# Reshaping a minibinder for a Bifidobacterium WhiB regulator

The surface our binder covers is mostly helical, with a greasy stretch of leucine, isoleucine and methionine flanked by many arginines and lysines. It belongs to a WhiB family transcriptional regulator from Bifidobacterium, and the binder is a 66-residue miniprotein.

Target: MGIKRASCAELEKRNPHIADVLWHQAEEGGRRSPKAVDLAIMICMSCPLRMECLADSIANVFDDESIYGGMGRRERQTIAGIMENDGVHARRRDGVDPDKRRLAALEWLRAHRPIVDQVTSMRREYWREDYRKRKARARQAEPVSA

Starting binder: LYFFEDDEDFDFFFYYLERFFEEFPPDDVEDLLEVLFDFFGGNPRVYRRLRRFFRRLKRRFRRRRR

Predicted complex (target, then binder):
């Protein structure tokens, strides 16, 4: 299988404005769509480089609210803590360079994909429930025919 | 692992996608859709839903151009 670029990187090449709105403007107030962050996460969850992106964000200890590997900051902290409990200390900086920490995180993530999916499962349930509520409101607004 | 585990996943994804596209011109929408086809189009169910969605949006864009 040929290696594809990450979804956000490919979109950034084709349309940097849209990529910025989806992945980076969650931290700014003026142009943010409430749905842009959720859509960005949905796209990242299917990205072929999801685990690589997530591993990189953990090893470099990115602490902003941007989306990496389909995870916000709280989710990244959660998954990093779980791997540390397994002995993979990807965030520990003393004596180990970031590339070695990134590779260790990546290997753990690839071996534990069900755990990664479980950490993000609450977002999926939120999206399903939000959609069901909106659908139910639309039905209540329509007249019932006799 | 695919994001799309059942039919409801398609429904809310395309709901969110359509709301997002209401804020952007057709060229921006087409660029994002091409990326989605590149990453999801290998799955036949996803490809068919994306194709149907794109056709619906193109009809809407043609109406705005008239």
């Amino acid at each position: 299988m040929g290696i594809k670029r990450a979804s956000c990187a490919e979109l950034e090449k084709r349309n940097p404005h849209i990529a910025d709105v989806l992945w980076h403007q969650a931290e700014e107030g003026g142009r943010r769509s409430p749905k842009a962050v959720d859509l960005a996460i949905m796209i990242c969850m299917s990205c072929p480089l999801r685990m690589e992106c997530l591993a990189d964000s953990i090893a470099n200890v990115f602490d902003d609210e941007s989306i990496y590997g389909g995870m916000g900051r709280r989710e990244r902290q959660t998954i990093a803590g779980i791997m540390e409990n397994d002995g993979v200390h990807a965030r520990r900086r003393d004596g180990v360079d970031p590339d070695k920490r990134r590779l260790a995180a990546l290997e753990w993530l690839r071996a534990h994909r069900p755990i990664v999916d479980q950490v993000t499962s609450m977002r999926r349930e939120y999206w399903r429930e939000d959609y069901r509520k909106r659908k139910a409101r639309a039905r209540q607004a329509e007249p019932v025919s006799a | 692992l695919y994001f799309f585990e059942d039919d409801e996943d398609f429904d809310f994804f395309f709901y969110y996608l359509e709301r997002f596209f209401e804020e952007f011109p057709p060229d921006d929408v087409e660029d994002l859709l091409e990326v989605l086809f590149d990453f999801f189009g290998g799955n036949p169910r996803v490809y068919r839903r994306l194709r149907r969605f794109f056709r619906r949006l193109k009809r809407r864009f043609r109406r705005r151009r008239r």

Every structure and binding effect here is computed, and would need confirming by experiment. Each step mutates the best design so far and is compared with it.

## Step 1: Y15D

Is Y15D likely to make the binder stickier toward the target? Yes, likely stickier, and we carry it forward.

In the binder's first helix, Tyr15 lies against the target's Tyr131 and Arg134. Aspartate still touches Tyr131 and forms a salt bridge with Arg134, so a charge partner seems to suit this spot. Elsewhere, binder Glu23 gains a hydrogen bond to target Ser33, while binder Arg19 comes close to the like-charged Arg134.

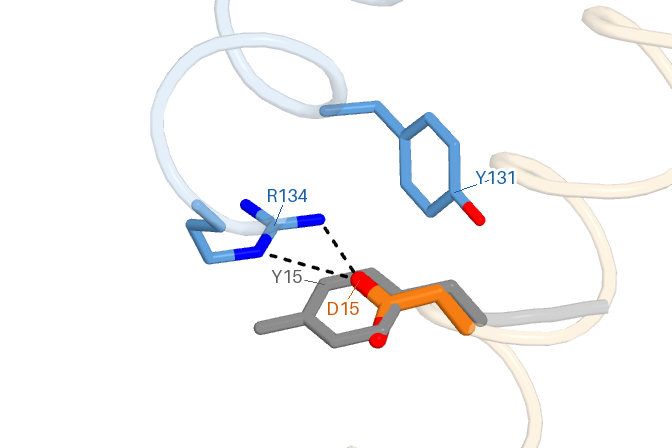
Y15D beside target Tyr131 and Arg134, with the old side chain gray, the new one orange and the target's residues blue. Here and below, any dashes link polar atoms that lie close in one sampled model; the text goes by what most predictions agree on, which may be fewer bonds.

## Step 2: F13M

Is the F13M variant a stronger or weaker binder than the best design so far? Much weaker, by prediction.

Binder Phe13, also in the first helix, rests on the target's Leu39 and Met42. With methionine, the binder cannot be placed reliably. Both side chains are greasy, so the ring's bulk and rigidity may be what matters.

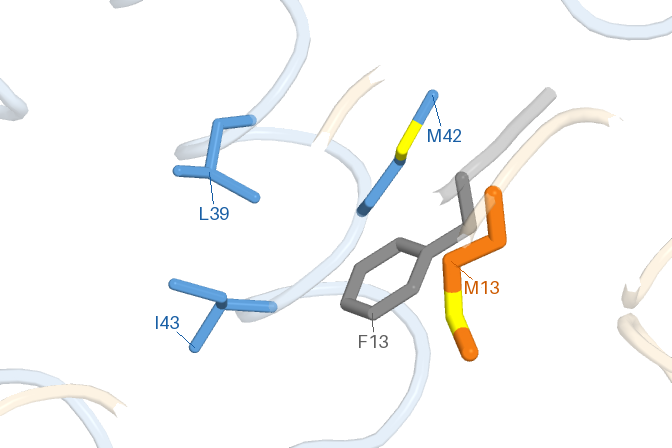
F13M near target Leu39, Met42 and Ile43.

## Step 3: E8L+F20L+D28K

Does predicted binding rise after E8L+F20L+D28K? No, it falls sharply.

Binder Glu8 pairs with target Arg132, Phe20 nestles among target Ile18, Val21, Leu22, Ala36 and Leu39, and Asp28 hydrogen-bonds to target Asn15. The variant has no trustworthy docked position. Removing a charge, shrinking a hydrophobic anchor and reversing another charge could each hurt, and we cannot separate them.

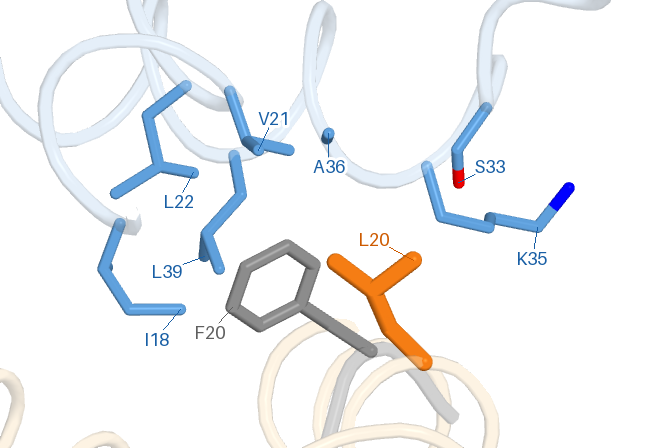
F20L, with the variant laid onto the earlier pose, among target Ile18, Val21, Leu22, Ala36 and Leu39.

## Step 4: E5G+E8A+D28T

Does E5G+E8A+D28T raise, lower or preserve binding? It is predicted to lower it.

Three binder acids go at once: Glu5 and Glu8, which pair with target Arg124 and Arg132, and Asp28, beside target Asn15 and Ile18. Again the binder's placement is uncertain. Shedding negative charge against such a basic surface is a plausible cause.

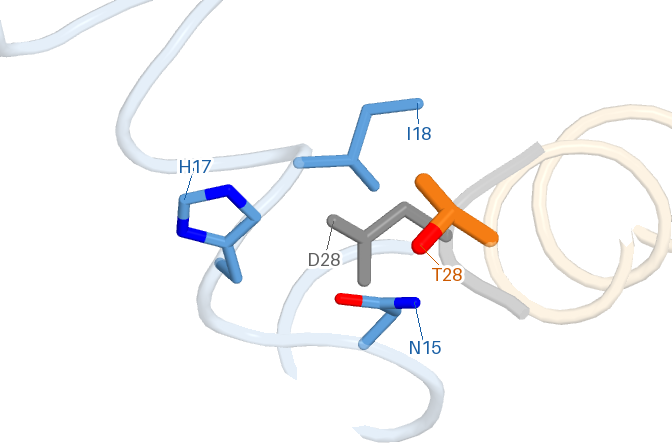
D28T near target Asn15, His17 and Ile18.

## Step 5: D31H

Should we expect D31H to make the binder stickier? No, probably far less sticky.

Asp31, in the binder's second helix, touches and hydrogen-bonds to target Asn15. Histidine leaves no dependable pose to inspect, but a bulkier, mostly neutral ring may fit poorly beside Asn15 and the target's positive Arg14.

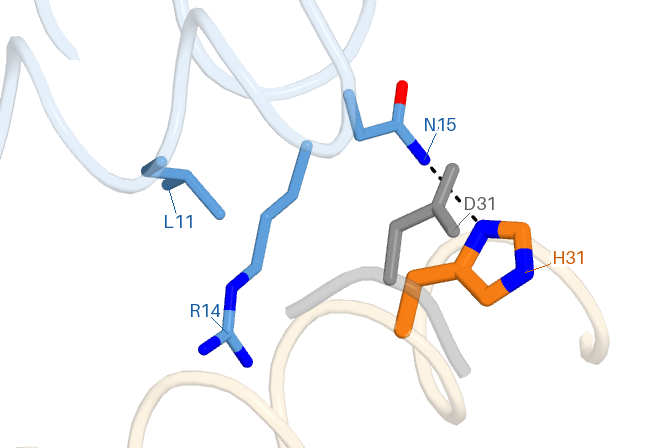
D31H near target Leu11, Arg14 and Asn15.

## Step 6: L17I

Is the L17I variant stronger or weaker? Weaker, in the model.

Leucine and isoleucine both reach target Leu39 from the first helix. The differences lie elsewhere: binder Tyr16 switches its hydrogen bond from target Asp130 to Asp38, and binder Glu23 loses its bond to target Ser33. Those shifts may contribute, but the contact at position 17 does not explain the drop.

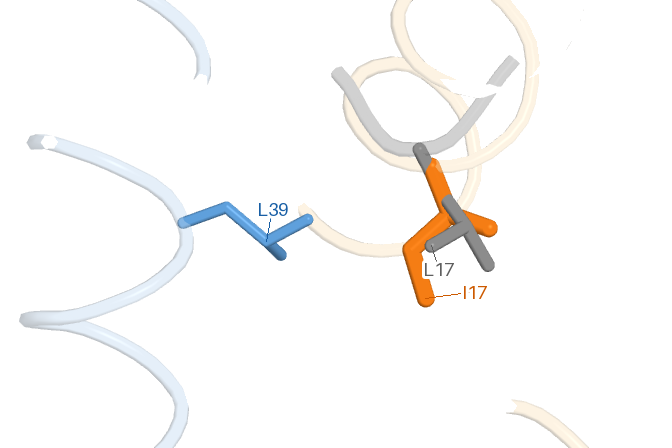
L17I beside target Leu39.

## Step 7: D9L+F12I+Y16Q

Does computed binding rise after D9L+F12I+Y16Q? Yes, it rises, and all three mutations stay.

They line one face of the first helix. Leu9 trades the aspartate's salt bridges to target Arg124 and Arg128 for packing against Arg128. Ile12 keeps the phenylalanine's contacts with target Trp127, Arg128 and Tyr131, but lets go of Met42. Gln16 gives up the tyrosine's Trp127 contact, hydrogen-bonds to the backbone of target Lys35, and lies against Asp38, Leu39 and Met42.

Binder Phe13 now also reaches target Ile43, though binder Phe3 loses a backbone hydrogen bond to target Arg124. Trimming two rings may let the helix settle better, but the credit belongs to the set.

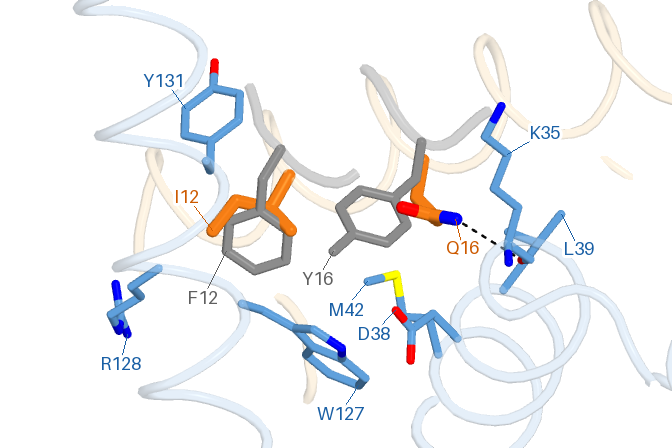
Y16Q and F12I among target Lys35, Asp38, Leu39, Met42, Trp127, Arg128 and Tyr131.

## Step 8: D6H+E8H+D15S

Would D6H+E8H+D15S raise, lower or preserve binding? The prediction is that it lowers it.

Binder position 6 loses its salt bridge to target Arg128. His8 hydrogen-bonds to that arginine, whereas the glutamate paired with both it and Arg132. Ser15 likewise offers target Arg134 a hydrogen bond in place of a salt bridge, and binder Leu9 slips off Arg128. Neutral polar groups seem poor substitutes for this group of acids.

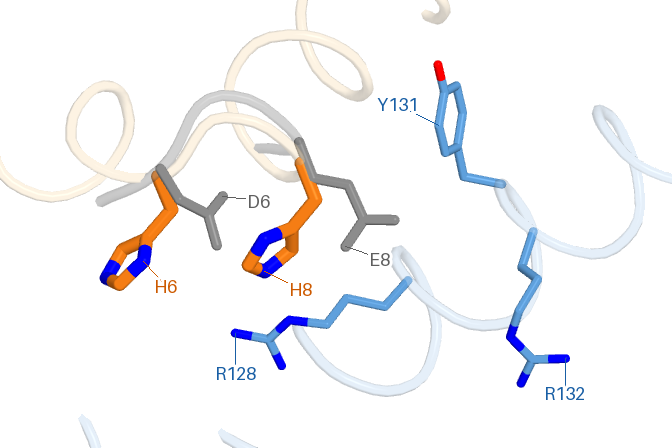
E8H and D6H near target Arg128, Tyr131 and Arg132.

## Step 9: L33F

Is L33F likely to make the binder stickier? No, likely less sticky.

Position 33, in the second helix, makes no lasting contact with the target as either residue. Yet binder Phe13 loses touch with target Ile43. Perhaps the larger ring disturbs the binder's own packing, an indirect effect we can only infer.

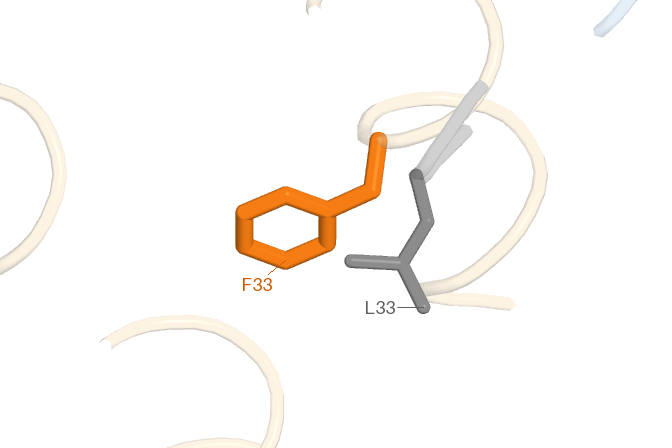
L33F, with no target residue close enough to draw.

## Step 10: E5Q+L9W+R19P

Is the E5Q+L9W+R19P variant stronger or weaker? It is modelled as far weaker.

Binder Trp9 spreads over target Arg124, Trp127 and Arg128, more than leucine covers. But Gln5 loses the salt bridge to Arg124, and Pro19 only grazes target Lys35, whereas arginine lay against both Lys35 and Arg134. Binder Asp6, Ile12 and Phe13 also lose contacts. Proline lacks a backbone NH and may distort the first helix, though it is not tested alone.

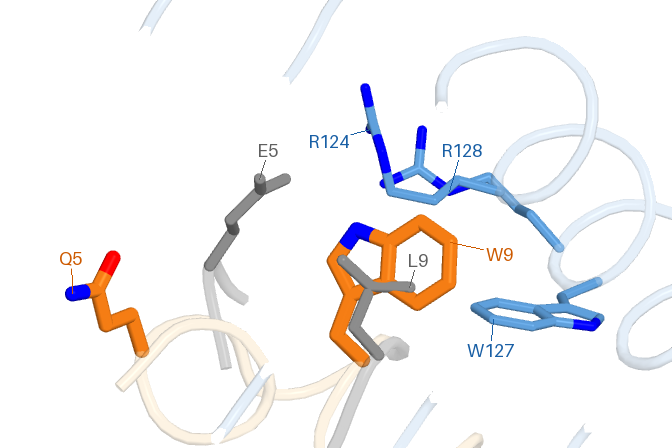
L9W and E5Q near target Arg124, Trp127 and Arg128.

## Step 11: F4I+F13L+L17M

Does predicted binding rise after F4I+F13L+L17M? No, it falls.

Binder position 4 loses a faint touch on target Ser46, while Met17 sits more fully against target Leu39. Leu13 keeps only Met42 of the three target residues that phenylalanine covers, dropping Leu39 and Ile43. That loss is a likely contributor, given step 2.

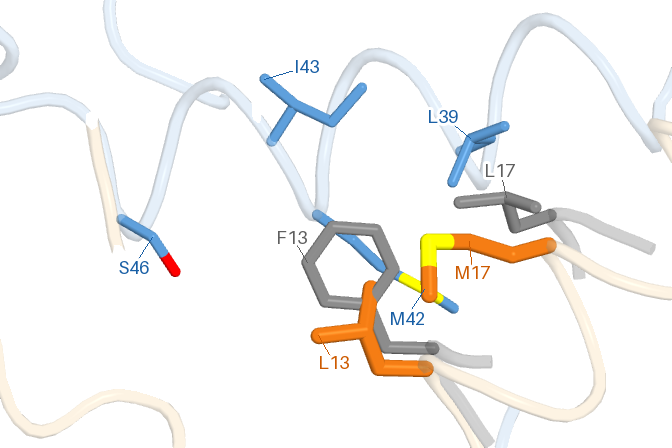
F13L and L17M near target Leu39, Met42, Ile43 and Ser46.

## Step 12: F39Q

Does F39Q raise, lower or preserve binding? It is predicted to roughly preserve it, so we keep the previous design.

In the second helix, Phe39 touches target Ser7 and Ile43. Glutamine leaves Ile43 but hydrogen-bonds to the Ser7 side chain and the backbones of Arg5 and Ser7. Binder Phe3 also gains a backbone hydrogen bond to target Ser46. The polar gains appear to offset the lost packing.

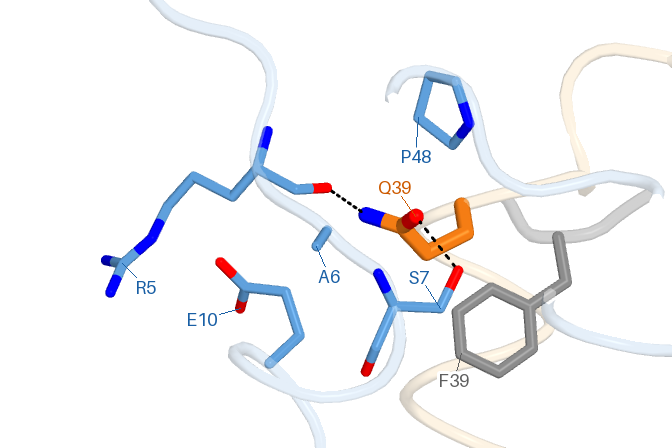
F39Q near target Arg5, Ala6, Ser7, Glu10 and Pro48, with the old binder laid onto the new pose.

## Step 13: E23D

Is E23D likely to make the binder stickier? No, likely about unchanged, and it is not carried forward.

From the loop between the binder's helices, either acid forms a salt bridge with target Lys35. A flexible lysine can presumably accommodate the shorter reach.

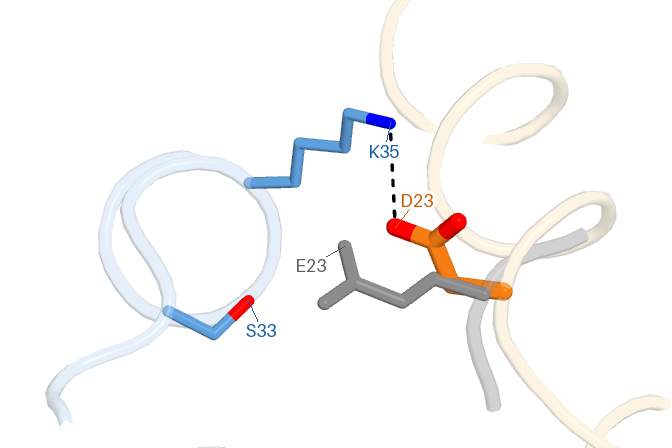
E23D near target Ser33 and Lys35.

## Step 14: E5F+D15E+D31N

Is the E5F+D15E+D31N variant stronger or weaker? Weaker, as computed.

Binder Glu15 keeps the aspartate's contacts with target Tyr131 and Arg134. Phe5, however, loses the salt bridge to target Arg124, and Asn31 merely brushes target Arg14. Binder Phe3 leaves target Trp127, and Gln16 loses its hold on target Lys35 and Leu39, although Leu32 gains target Ile18. The two missing charges are suspects, as is a shift of the first helix.

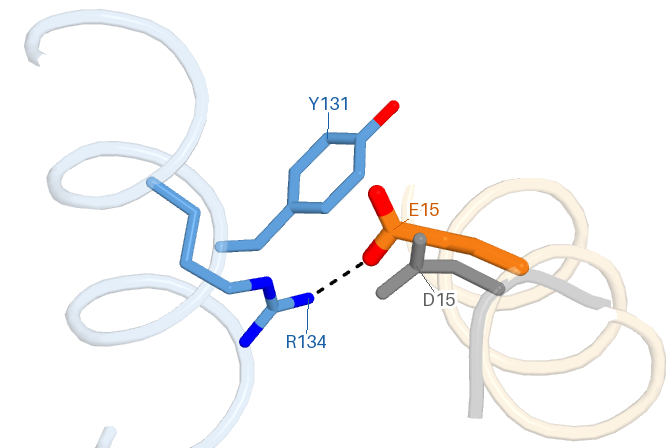
D15E beside target Tyr131 and Arg134.

## Step 15: D15M+L17Q+F21L

Does modelled binding rise after D15M+L17Q+F21L? No, it falls a long way.

Binder Met15 touches target Tyr131 but cannot form the Arg134 salt bridge, and Leu21 loses the ring's contact with target Ile18. Gln17 gains a hydrogen bond to the backbone of target Lys35. Elsewhere some packing is added, but binder Glu8 parts from target Arg132, and Ile12 from target Trp127 and Arg128. The new contacts apparently cannot repay these losses.

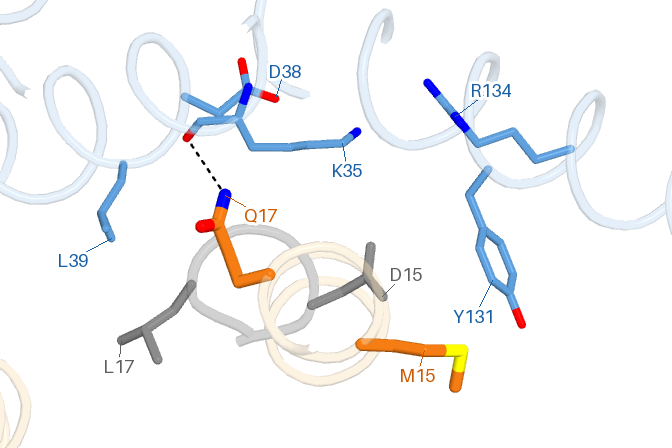
L17Q and D15M near target Lys35, Asp38, Leu39, Tyr131 and Arg134.

## Step 16: L17I+F39Q+R66Q

Does L17I+F39Q+R66Q raise, lower or preserve binding? It is predicted to raise it, and this becomes the best design so far.

Binder Ile17, like leucine, just skims target Leu39. Gln39 hydrogen-bonds to target Ser7 and the Arg5 backbone and rests against Pro48. Position 66 has no steady target contact before or after. Binder Leu1 and Phe3 gain backbone hydrogen bonds to target Ser46, and Glu5 pairs with target Arg113, while Glu23 and Phe24 lose target Lys35 and Val21, respectively.

Alone, L17I hurt an earlier design and F39Q made little difference. Removing a positive charge at position 66 might help near a basic target, or the mutations may work only together.

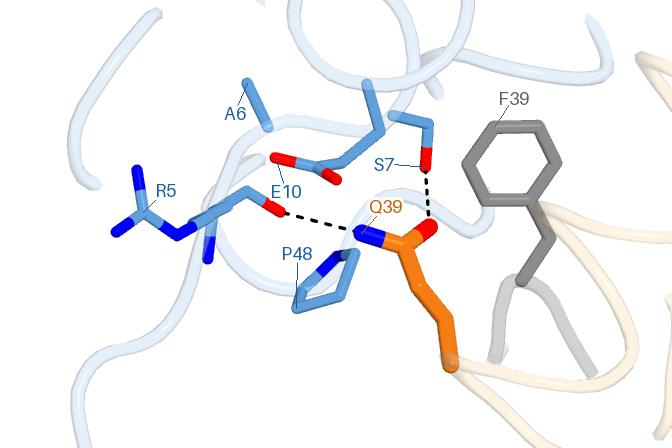
F39Q near target Arg5, Ala6, Ser7, Glu10 and Pro48, with the old binder laid onto the new pose.

## Step 17: F3W+D6P+D31E

Is F3W+D6P+D31E likely to make the binder stickier? No, likely much less sticky.

Binder Trp3 keeps the packing on target Met42, Met45 and Trp127 and adds a hydrogen bond to the Met42 backbone. Glu31 retains the aspartate's contacts with target Arg14 and Asn15. But Pro6 loses the salt bridge to target Arg128, binder Leu1 parts from target Ser46, and Tyr2 from target Met45 and Arg124. The bigger ring or the stiff proline may displace the binder's opening loop.

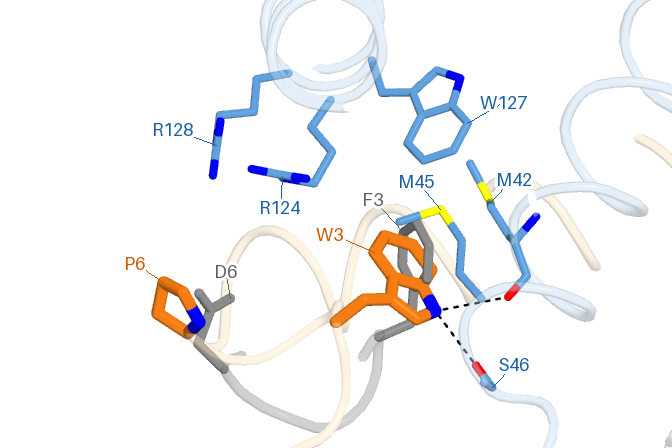
F3W and D6P near target Met42, Met45, Ser46, Arg124, Trp127 and Arg128.

## Step 18: D6E+E8Q+F13V

Is the D6E+E8Q+F13V variant stronger or weaker? Far weaker, by prediction.

Binder Glu6 keeps the pairing with target Arg128, but Gln8 loses the salt bridges to Arg128 and Arg132. Val13 reaches only target Met42, leaving Leu39 and Ile43. Binder Leu1, Tyr2 and Leu32 also lose contacts, though Arg19 gains a salt bridge to target Asp130. The losses at positions 8 and 13 echo earlier steps, and both may contribute.

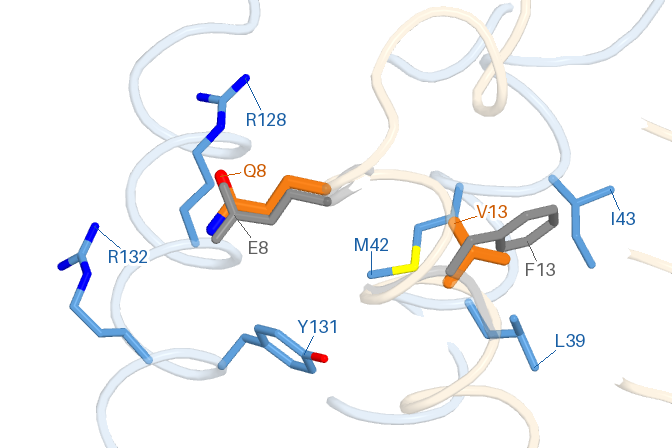
F13V and E8Q near target Leu39, Met42, Ile43, Arg128, Tyr131 and Arg132.

## What this target wants from a binder

The best design overall comes from step 16 and carries D9L+F12I+Y15D+Y16Q+L17I+F39Q+R66Q. It is predicted to bind far better than the start, with a confidently modelled interface.

Final binder: LYFFEDDELFDIFFDQIERFFEEFPPDDVEDLLEVLFDQFGGNPRVYRRLRRFFRRLKRRFRRRRQ

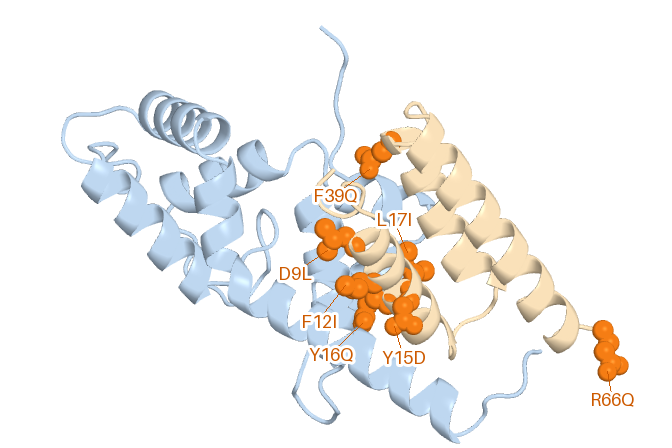
The whole final complex, with the target pale blue, the binder pale orange and the side chains that differ from the start as orange spheres.

The predictions favor a hydrophobic center. Binder Phe13 covers target Leu39, Met42 and Ile43, and every variant replacing it fares worse. Binder Phe20 fills the patch around target Ile18, Val21 and Leu22, and Phe3 lies on target Met42, Met45 and Trp127, though neither is tested alone.

Around that center, they favor acids facing the target's arginines: binder Asp6 and Glu8 toward Arg128, Glu8 also toward Arg132, Asp15 toward Arg134, and Asp31 beside Arg14 and Asn15. Binder Leu9, Ile12 and Gln16 work as a set, and Gln39 suits the polar edge at target Ser7 without being a gain by itself.

The predictions discourage shrinking Phe13, stripping those acids, putting histidine at position 31 or enlarging Leu33, and they give reason to be wary of proline in or just before the first helix. Extra contacts at one residue count for little when its neighbors lose theirs.